Student: The target is a tRNA methyltransferase from Bacillaceae, with the sequence: MKLFETIINMKLNRITTSELLSFSRQQGITLSNTEADHIVALLKGKSVNIFEQTERAKLLVQIEKIIGSERAKHIEQLFYSLTGN

The starting antibody Fv is: VH: DVQLQESGPSLVKPSQTLSLTCSVTGDSISRGHWSWIRKFPGNRLEYMGYVVSSGYTVYNPSLKSRISITRDTSKNQYYLDLNSVTTEDTATYYCANIRKDYWGQGTLVTVSA VL: DIVLTQSPATLSVTPGNSVSLSCRASQSFLSVFHWYQQKSHESPRLLIKAASYRASGIPSRFSGSGSGTDFTLSINSVETEDFGMYFCQQLSPGPYTFGGGTKLEIK

Structure prediction before any mutation:
Amino acid sequence: MKLFETIINMKLNRITTSELLSFSRQQGITLSNTEADHIVALLKGKSVNIFEQTERAKLLVQIEKIIGSERAKHIEQLFYSLTGN
Amino acid sequence: DVQLQESGPSLVKPSQTLSLTCSVTGDSISRGHWSWIRKFPGNRLEYMGYVVSSGYTVYNPSLKSRISITRDTSKNQYYLDLNSVTTEDTATYYCANIRKDYWGQGTLVTVSA
Amino acid sequence: DIVLTQSPATLSVTPGNSVSLSCRASQSFLSVFHWYQQKSHESPRLLIKAASYRASGIPSRFSGSGSGTDFTLSINSVETEDFGMYFCQQLSPGPYTFGGGTKLEIK
């Protein structure tokens, strides 16, 4: 795995609710504290590899269940920005 | 070995569109982030933007109204169009894939009447 | 986007002395930071990747440090070939950005 991908995955693995809230505001995505806590629970300590297509797709389905289709589509676009597909 | 090579005019008149091509050999542009960067005469670097294989683009906000980056995966090329240039767009233009540390040699484009 | 502020703008040094170059980021979440050297008429040369990892072929007198939003490039015992421009760069979701550069010149 490339150094860039390793660092991004590590940052997501250590993500906090406050970091996610701050990041989502910068991206124009409004999250409640409860929604952010649930998304953090999908990431923190889970060692998700967002650069692997199957793991990424599974995560997006779970995020959609928490925040709905419209906001999940924005997050999918951010994943394309990170993965370069 | 991967090679990126810029091509296009070295002189463009003000108000015209600057159009450059990056030809990539030794790797496919079907994956990754394919960038344009420029260096001004004062040695300042500016990241202009990138395109990914799907055609999704990310641009420097300062250029957003004037810039277009496109690609043709069948030719393994990607392109820069910068509209409505002024003399302040005089720079050396680089194509690059920063995550893979691929850089072209750069091409000087002068904008002059 | 993420603003990178480099200081000083110009750094004059006698060969053999050591220097440190500073880069500050406006934010750091999901960002990876690199250092580049650029000499006249050359493409940028990657020196340090991911804040602290020397790129292949880079002499050990170059080192990078820092985390969060504060980063430092250190050059121990500057050599005459080291004079030129130095840039920090960030990679994050959204547009990548460069710092304004530090010119390293002979004193």

Tutor: Every structure and effect on binding here is computed rather than measured, reflecting how a structure prediction model judges the interface.

Student: I'll number each chain sequentially, marking heavy and light residues H: and L: and leaving the target's unprefixed. What do L:p.Ser31Ala and L:p.Pro93Val do?

Tutor: The backbone of L:Ser31 hydrogen-bonds to Lys11, and L:Pro93 rests against Phe23 and Leu82. Predicted affinity decreases sharply. The model cannot place this variant reliably, so its contacts are unknown. Losing proline's rigid ring may loosen CDR-L3, but either replacement could be responsible.

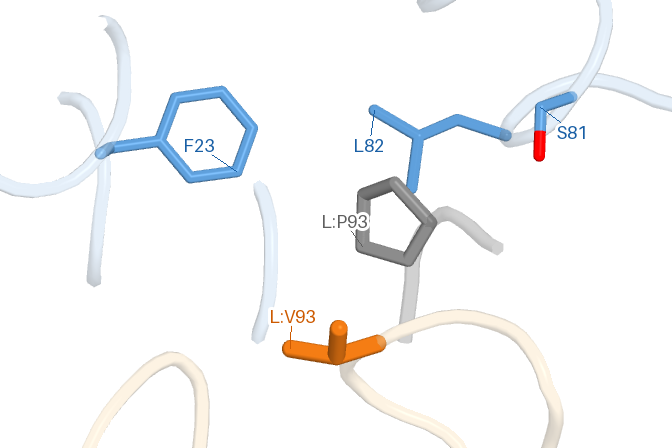
L:p.Pro93Val is overlaid on the earlier pose near Phe23, Ser81 and Leu82, with the old side chain gray, the new one orange and target residues blue. Only one of the repeated predictions is pictured each time, with dashes for its possible hydrogen bonds; only those that persist from model to model count as bonds in the text.

Student: What about H:p.His33Phe with L:p.Pro93Val?

Tutor: H:His33 hydrogen-bonds to the Ser81 backbone and touches Gly84, while the proline meets Phe23 and Leu82. This variant scores far below the start. No dependable pose emerges. Phenylalanine cannot supply histidine's hydrogen bond, though the recurring valine is also suspect.

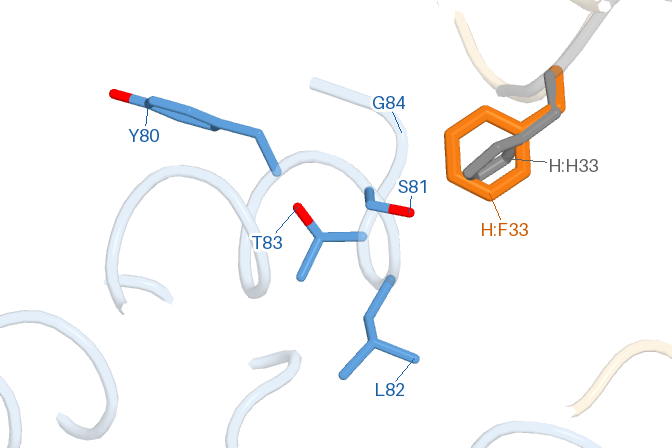
H:p.His33Phe is overlaid on the earlier pose beside Ser81 and Gly84.

Student: And H:p.Val58Gln with L:p.Phe29Met?

Tutor: H:Val58 grazes Ser81, and L:Phe29 lies against Ile15, Glu19 and Phe23. The pair ranks lower than the start. Glutamine finds no lasting contact, methionine keeps only Ile15 and Phe23, and L:Gly94 loses its backbone bond to Ser81. A broad ring may cover that patch better than a flexible chain.

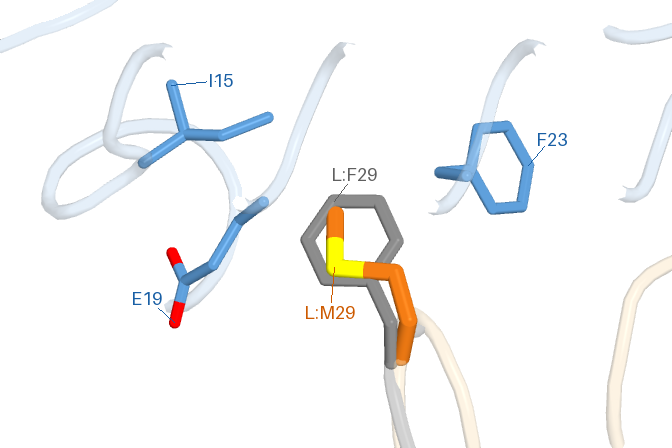
L:p.Phe29Met is shown with Ile15, Glu19 and Phe23.

Student: How do H:p.Ser54Asn and L:p.Ser31Ala fare?

Tutor: Both serines hydrogen-bond through their backbones, H:Ser54 to Asn85 and L:Ser31 to Lys11. Predicted affinity increases, and this becomes the working design, the base for further replacements. H:Asn54 packs against and hydrogen-bonds to Tyr80, while L:Ala31 only brushes Lys11. H:Ser53 gains a bond to the Gly84 backbone as H:Gly32 and H:His33 loosen there. The longer amide's reach to Tyr80 plausibly outweighs the losses. Alanine's acceptability here also points toward L:Val93 as the earlier problem.

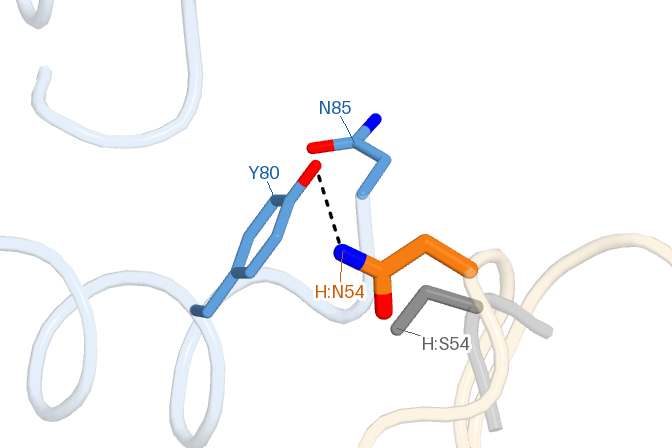
H:p.Ser54Asn is shown with Tyr80 and Asn85.

Student: What happens with H:p.Gly32Phe and L:p.Leu30Ile?

Tutor: H:Gly32 now just skims Gly84, while L:Leu30 nestles among Ile8, Leu12 and Phe23. The variant is computed to be strongly unfavorable. Phenylalanine finds no stable partner, and isoleucine gives up that packing, making only a backbone bond to Lys11. L:Val32 also loses Ile7. Despite some gains elsewhere, branching nearer the backbone probably fits this hydrophobic patch poorly.

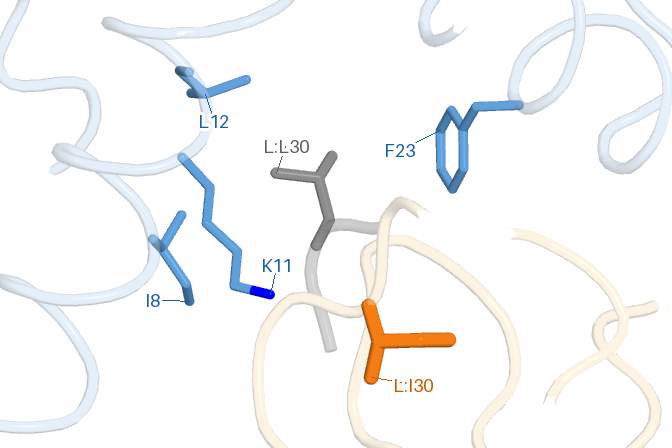
L:p.Leu30Ile appears among Ile8, Lys11, Leu12 and Phe23.

Student: Suppose H:p.Tyr50Ser, L:p.Ser28Thr, L:p.Phe29Met and L:p.Tyr96Arg come together?

Tutor: H:Tyr50 bonds to the backbone of Ser81, a residue L:Tyr96 grazes. The L:Ser28 backbone bonds to Lys11, and L:Phe29 covers Ile15, Glu19 and Phe23. By the model, this variant is much less likely to bind. Its placement is uncertain. Removing three aromatic rings may cost too much packing, but the effects cannot be separated.

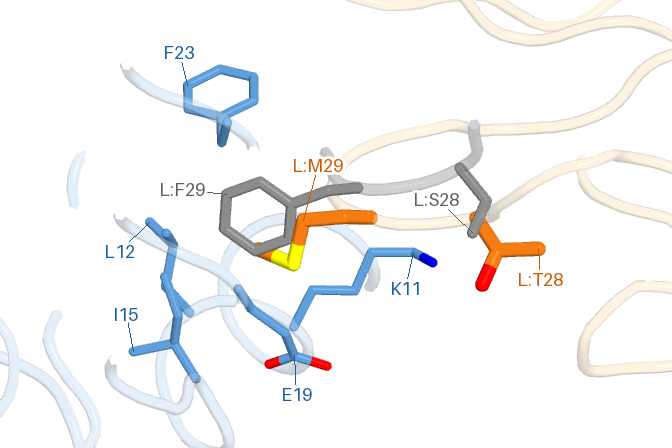
L:p.Phe29Met and L:p.Ser28Thr are shown near Lys11, Ile15, Glu19 and Phe23.

Student: And H:p.Tyr50Phe with L:p.Ser28Arg?

Tutor: The old residues make those same hydrogen bonds to Ser81 and Lys11. The pair scores below the working design. Phenylalanine still leans on Ser81 but lacks the bonding hydroxyl, and arginine only brushes Lys11 and Glu19, forming no salt bridge. The lost hydrogen bonds are a likely cause.

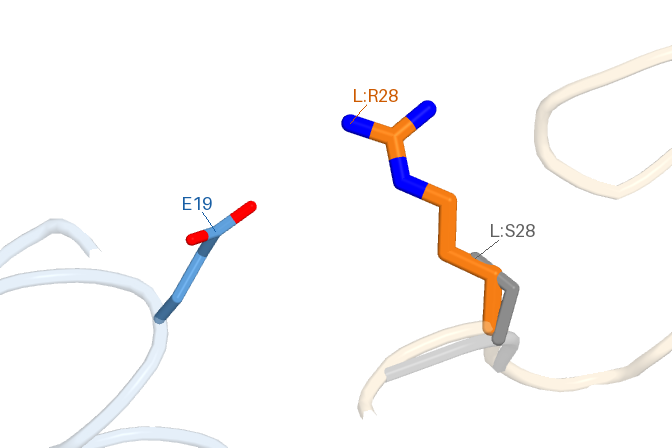
L:p.Ser28Arg is shown beside Glu19.

Student: What of H:p.Ser53Tyr with L:p.Pro93Val?

Tutor: H:Ser53 bonds to the Gly84 backbone, and L:Pro93 sits against Phe23, Leu78 and Leu82. Predicted affinity decreases steeply, with no trustworthy pose. Three different pairings with L:Val93 now behave alike, which suggests the proline matters and leaves tyrosine's own effect unclear.

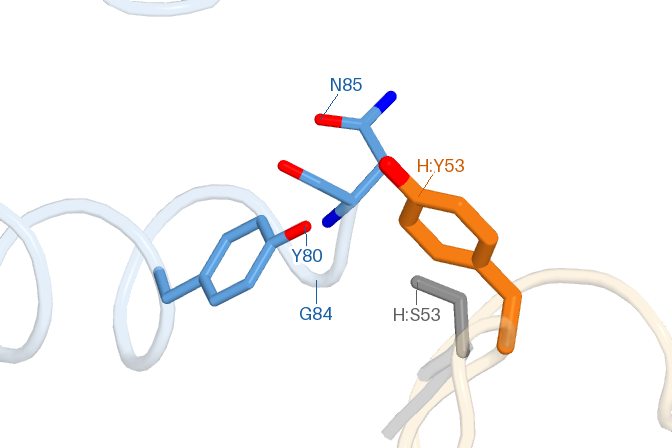
H:p.Ser53Tyr is overlaid on the earlier pose near Tyr80, Gly84 and Asn85.

Student: How about H:p.Tyr50Gln and H:p.Tyr56Ser?

Tutor: In CDR-H2, H:Tyr50 bonds to the Ser81 backbone and H:Tyr56 rests on Gln77. This variant ranks lower. Glutamine holds no steady contact, and serine scarcely reaches Tyr80. L:Ala31 and L:Pro93 gain backbone bonds to Lys11 and Ser81, but these apparently cannot replace the tyrosines' reach to the helix.

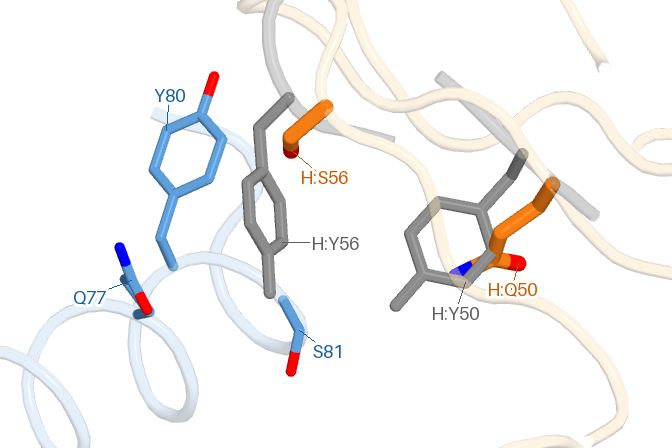
H:p.Tyr56Ser and H:p.Tyr50Gln appear with Gln77, Tyr80 and Ser81.

Student: What follows from L:p.Ser28Asp and L:p.Val32Trp?

Tutor: L:Ser28 has its backbone bond to Lys11, and L:Val32 fits against Phe4, Ile7 and Ile8. The combination is computed to be highly unfavorable. The model settles on no reliable arrangement. Tryptophan may be too bulky against this helix, although aspartate's charge could also contribute.

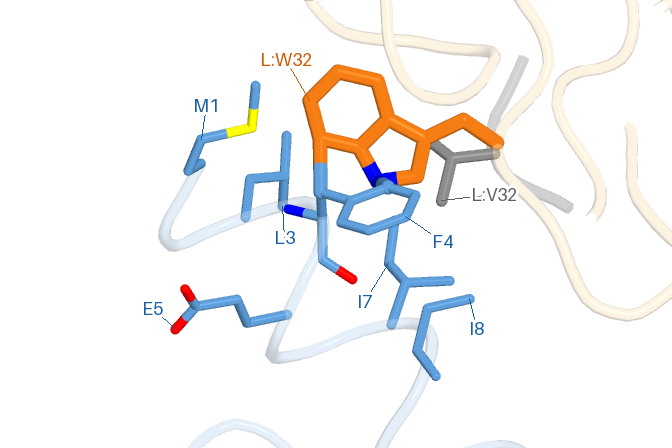
L:p.Val32Trp is shown near Leu3, Phe4, Ile7 and Ile8.

Student: And H:p.Tyr56Phe, L:p.Ser28Ala, L:p.Phe29Leu and L:p.Leu30Asn?

Tutor: H:Tyr56 meets Gln77 and L:Ser28 meets Lys11, while L:Phe29 and L:Leu30 together cover Ile8, Leu12, Ile15, Glu19 and Phe23. The variant scores far below the working design and has no credible pose. My inference is that a smaller side chain beside a polar asparagine serves this largely greasy surface badly.

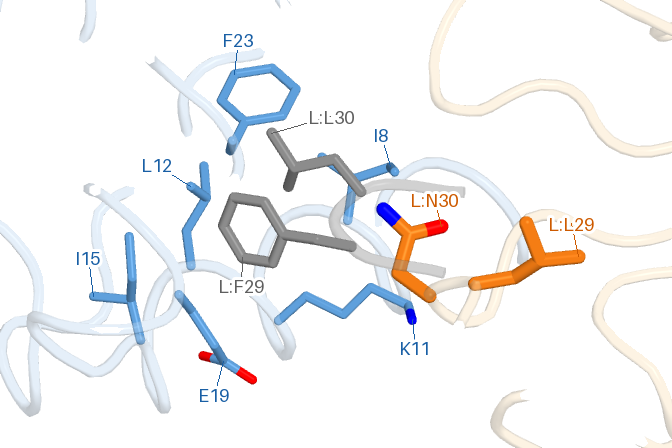
L:p.Leu30Asn and L:p.Phe29Leu are overlaid on the earlier pose near Ile8, Leu12, Ile15 and Phe23.

Student: What do H:p.Val58Tyr and L:p.Leu91Glu do?

Tutor: H:Val58 hardly reaches Ser81, and L:Leu91 lies against Phe4. The pair ranks higher and becomes the working design. H:Tyr58 packs against Gln77 and Ser81 and hydrogen-bonds to both backbones, while glutamate keeps the Phe4 contact. H:Gly32 and H:His33 regain their hold on Gly84, though CDR-L1 loses some contacts, including L:Leu30 with Phe23. Tyrosine spanning a gap that valine leaves open is the likeliest explanation, but it isn't tested alone.

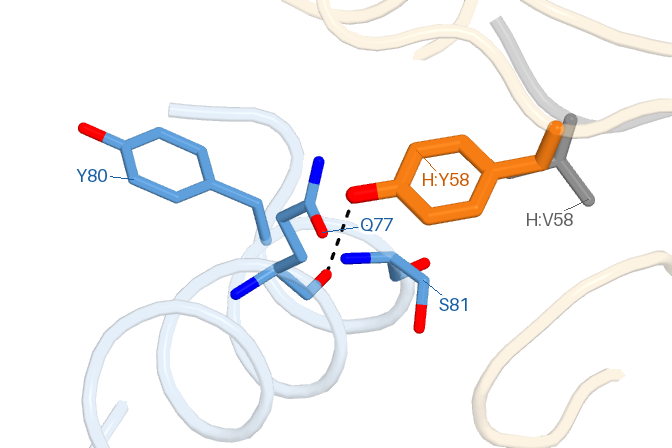
H:p.Val58Tyr is shown with Gln77, Tyr80 and Ser81.

Student: What about L:p.Ala55Met with L:p.Tyr96Arg?

Tutor: L:Ala55 has no regular target contact, and L:Tyr96 now bonds to the Ser81 backbone. Predicted affinity is essentially unchanged, so the working design stays. Methionine also finds no partner, and arginine takes over the bond, while H:Tyr50 loses its own to Ser81. One long hydrogen-bond donor seems able to stand in for another.

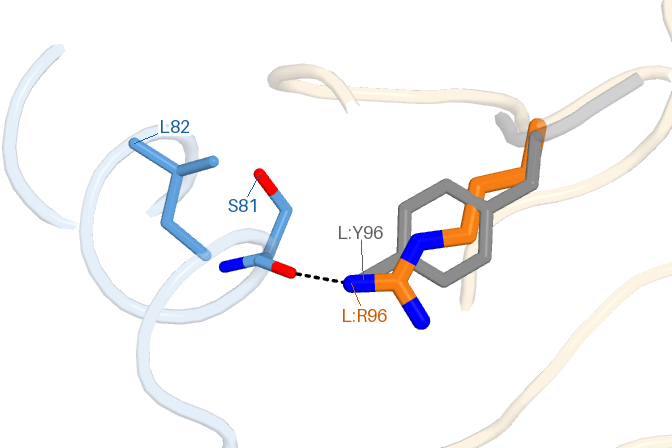
L:p.Tyr96Arg appears beside Ser81 and Leu82.

Student: And H:p.Ile98Thr, H:p.Lys100Asp, L:p.Ser92Gly and L:p.Tyr96Arg together?

Tutor: H:Ile98 has no persistent contact, H:Lys100 grazes Met1, L:Ser92 skims Ser81 and Leu82, and L:Tyr96 bonds to Ser81. This variant is more likely to bind, by the model, and all four replacements carry forward. Neither new heavy-chain residue engages the target steadily, and both light-chain ones touch it only faintly. H:Tyr50 loses its Ser81 bond, and L:Val32 loses Ile8. The contacts don't explain the gain.

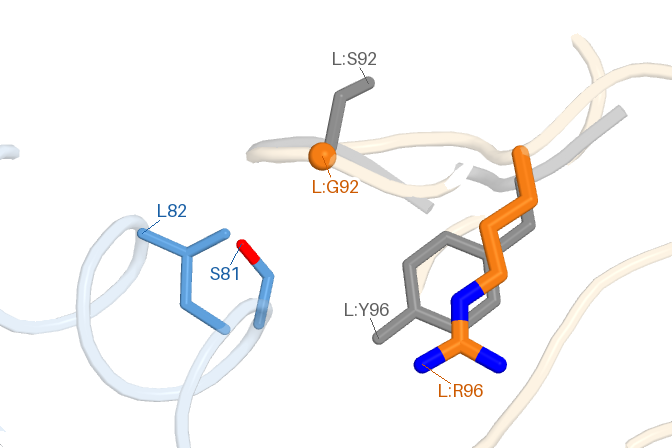
L:p.Ser92Gly and L:p.Tyr96Arg are shown with Ser81 and Leu82.

Student: How do L:p.Phe29Ile and L:p.Glu91Ser compare?

Tutor: L:Phe29 still covers Ile15, Glu19 and Phe23, and L:Glu91 rests on Phe4. The variant ranks far lower than the working design. Its pose is too uncertain to read, but shrinking both side chains may strip packing from two patches at once.

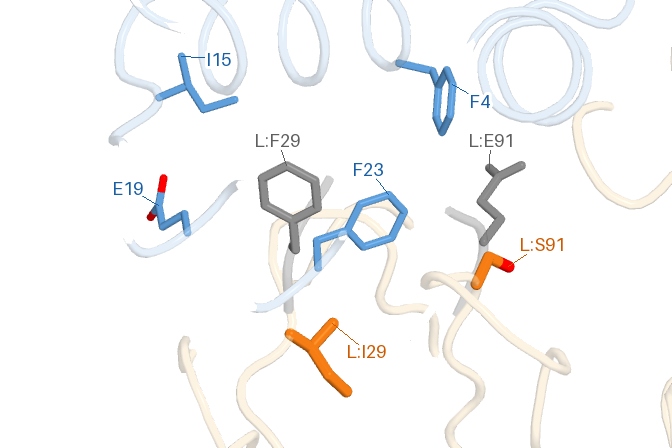
L:p.Phe29Ile and L:p.Glu91Ser are overlaid on the earlier pose with Phe4, Ile15, Glu19 and Phe23.

Student: What happens with H:p.Val52Leu and H:p.Ser53Tyr?

Tutor: H:Val52 touches Tyr80 and Gly84, and H:Ser53 bonds to the Gly84 backbone through its own backbone and hydroxyl. Predicted affinity decreases. Leucine contacts Tyr80 and Ser81, while tyrosine lies against Gly84 and Asn85 and bonds to the latter's backbone. H:Arg31, H:Gly32 and H:His33 all lose contacts with that tail, so the extra bulk may displace it from CDR-H1.

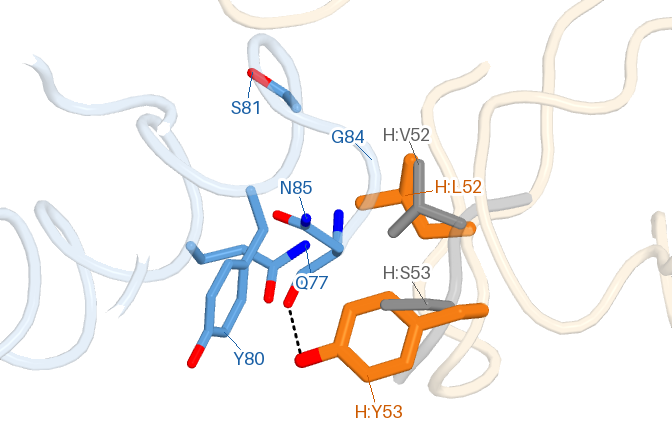
H:p.Ser53Tyr and H:p.Val52Leu appear near Tyr80, Ser81, Gly84 and Asn85.

Student: And H:p.Gly32Phe with H:p.Arg99Pro?

Tutor: The H:Gly32 backbone bonds to Gly84 and Asn85, while H:Arg99 lies along Phe4 and bonds to the Leu82 backbone. The pair is computed to be unfavorable. Phenylalanine packs against Asn85 without glycine's bonds, and proline makes no lasting contact. Losing arginine's bridge between two helices probably contributes.

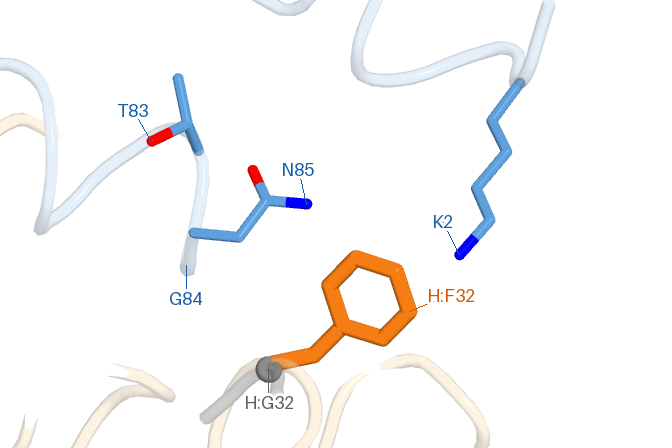
H:p.Gly32Phe is shown near Thr83, Gly84 and Asn85.

Student: What about H:p.Arg31Phe, L:p.Gly92Ser, L:p.Pro93Ile and L:p.Gly94Asn?

Tutor: H:Arg31 touches Asn85. In CDR-L3, L:Gly92 skims Ser81 and Leu82, L:Pro93 meets Phe23, Leu78 and Leu82, and the L:Gly94 backbone bonds to Ser81. The variant scores far below the working design. Phenylalanine disengages, isoleucine keeps only Phe23, and asparagine merely brushes the target's Gln27 and Ser81. Serine gains Phe4, and H:Asp100 forms a salt bridge with Lys2, but the disrupted fit of CDR-L3 and CDR-H1 presumably costs more.

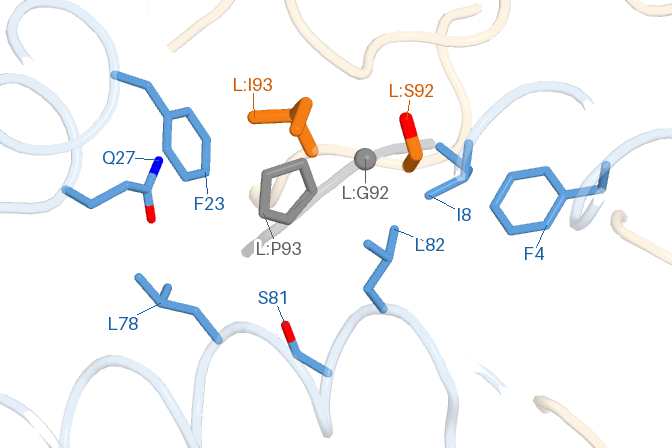
L:p.Pro93Ile and L:p.Gly92Ser are shown with Phe4, Phe23, Leu78 and Leu82.

Student: Which design ranks highest overall?

Tutor: It carries H:p.Ser54Asn, H:p.Val58Tyr, H:p.Ile98Thr, H:p.Lys100Asp, L:p.Ser31Ala, L:p.Leu91Glu, L:p.Ser92Gly and L:p.Tyr96Arg. It scores far above the start, with a confidently predicted interface.

Its sequence is: VH: DVQLQESGPSLVKPSQTLSLTCSVTGDSISRGHWSWIRKFPGNRLEYMGYVVSNGYTYYNPSLKSRISITRDTSKNQYYLDLNSVTTEDTATYYCANTRDDYWGQGTLVTVSA VL: DIVLTQSPATLSVTPGNSVSLSCRASQSFLAVFHWYQQKSHESPRLLIKAASYRASGIPSRFSGSGSGTDFTLSINSVETEDFGMYFCQQEGPGPRTFGGGTKLEIK

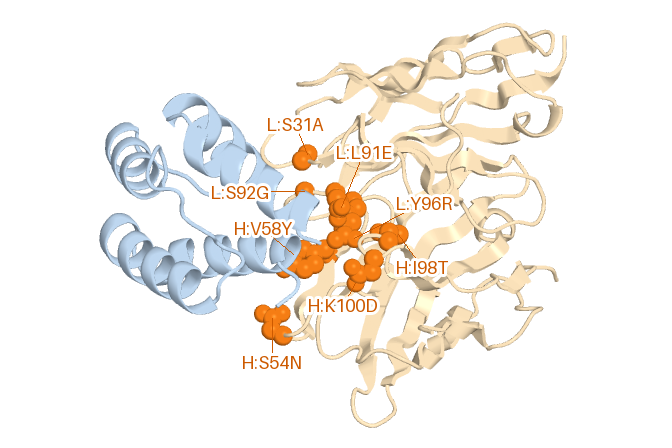
The whole final complex shows the target pale blue, the binder pale orange and the side chains that differ from the start as orange spheres.

Student: So what does this target want from a binder?

Tutor: The predictions favor closely fitted hydrophobic groups on the light chain: aromatic L:Phe29 over Ile15 and Phe23, L:Leu30 by Leu12, compact L:Val32 against Phe4 and Ile7, and L:Pro93 on Phe23, Leu78 and Leu82, flanked by glycines.

On the heavy chain, they favor reach and polar groups along the Gln77 to Leu82 stretch, supplied by H:Tyr50, H:Asn54, H:Tyr56, H:Tyr58 and H:Arg99. Around the Gly84 and Asn85 tail, they favor small residues at H:Gly32, H:Val52 and H:Ser53, alongside the hydrogen-bonding H:His33.

They argue against replacing the proline, shrinking L:Phe29, putting polar or beta-branched residues at L:Leu30, and adding bulk at L:Val32 or beside the tail. Because every variant combines replacements, each single-position preference remains an inference.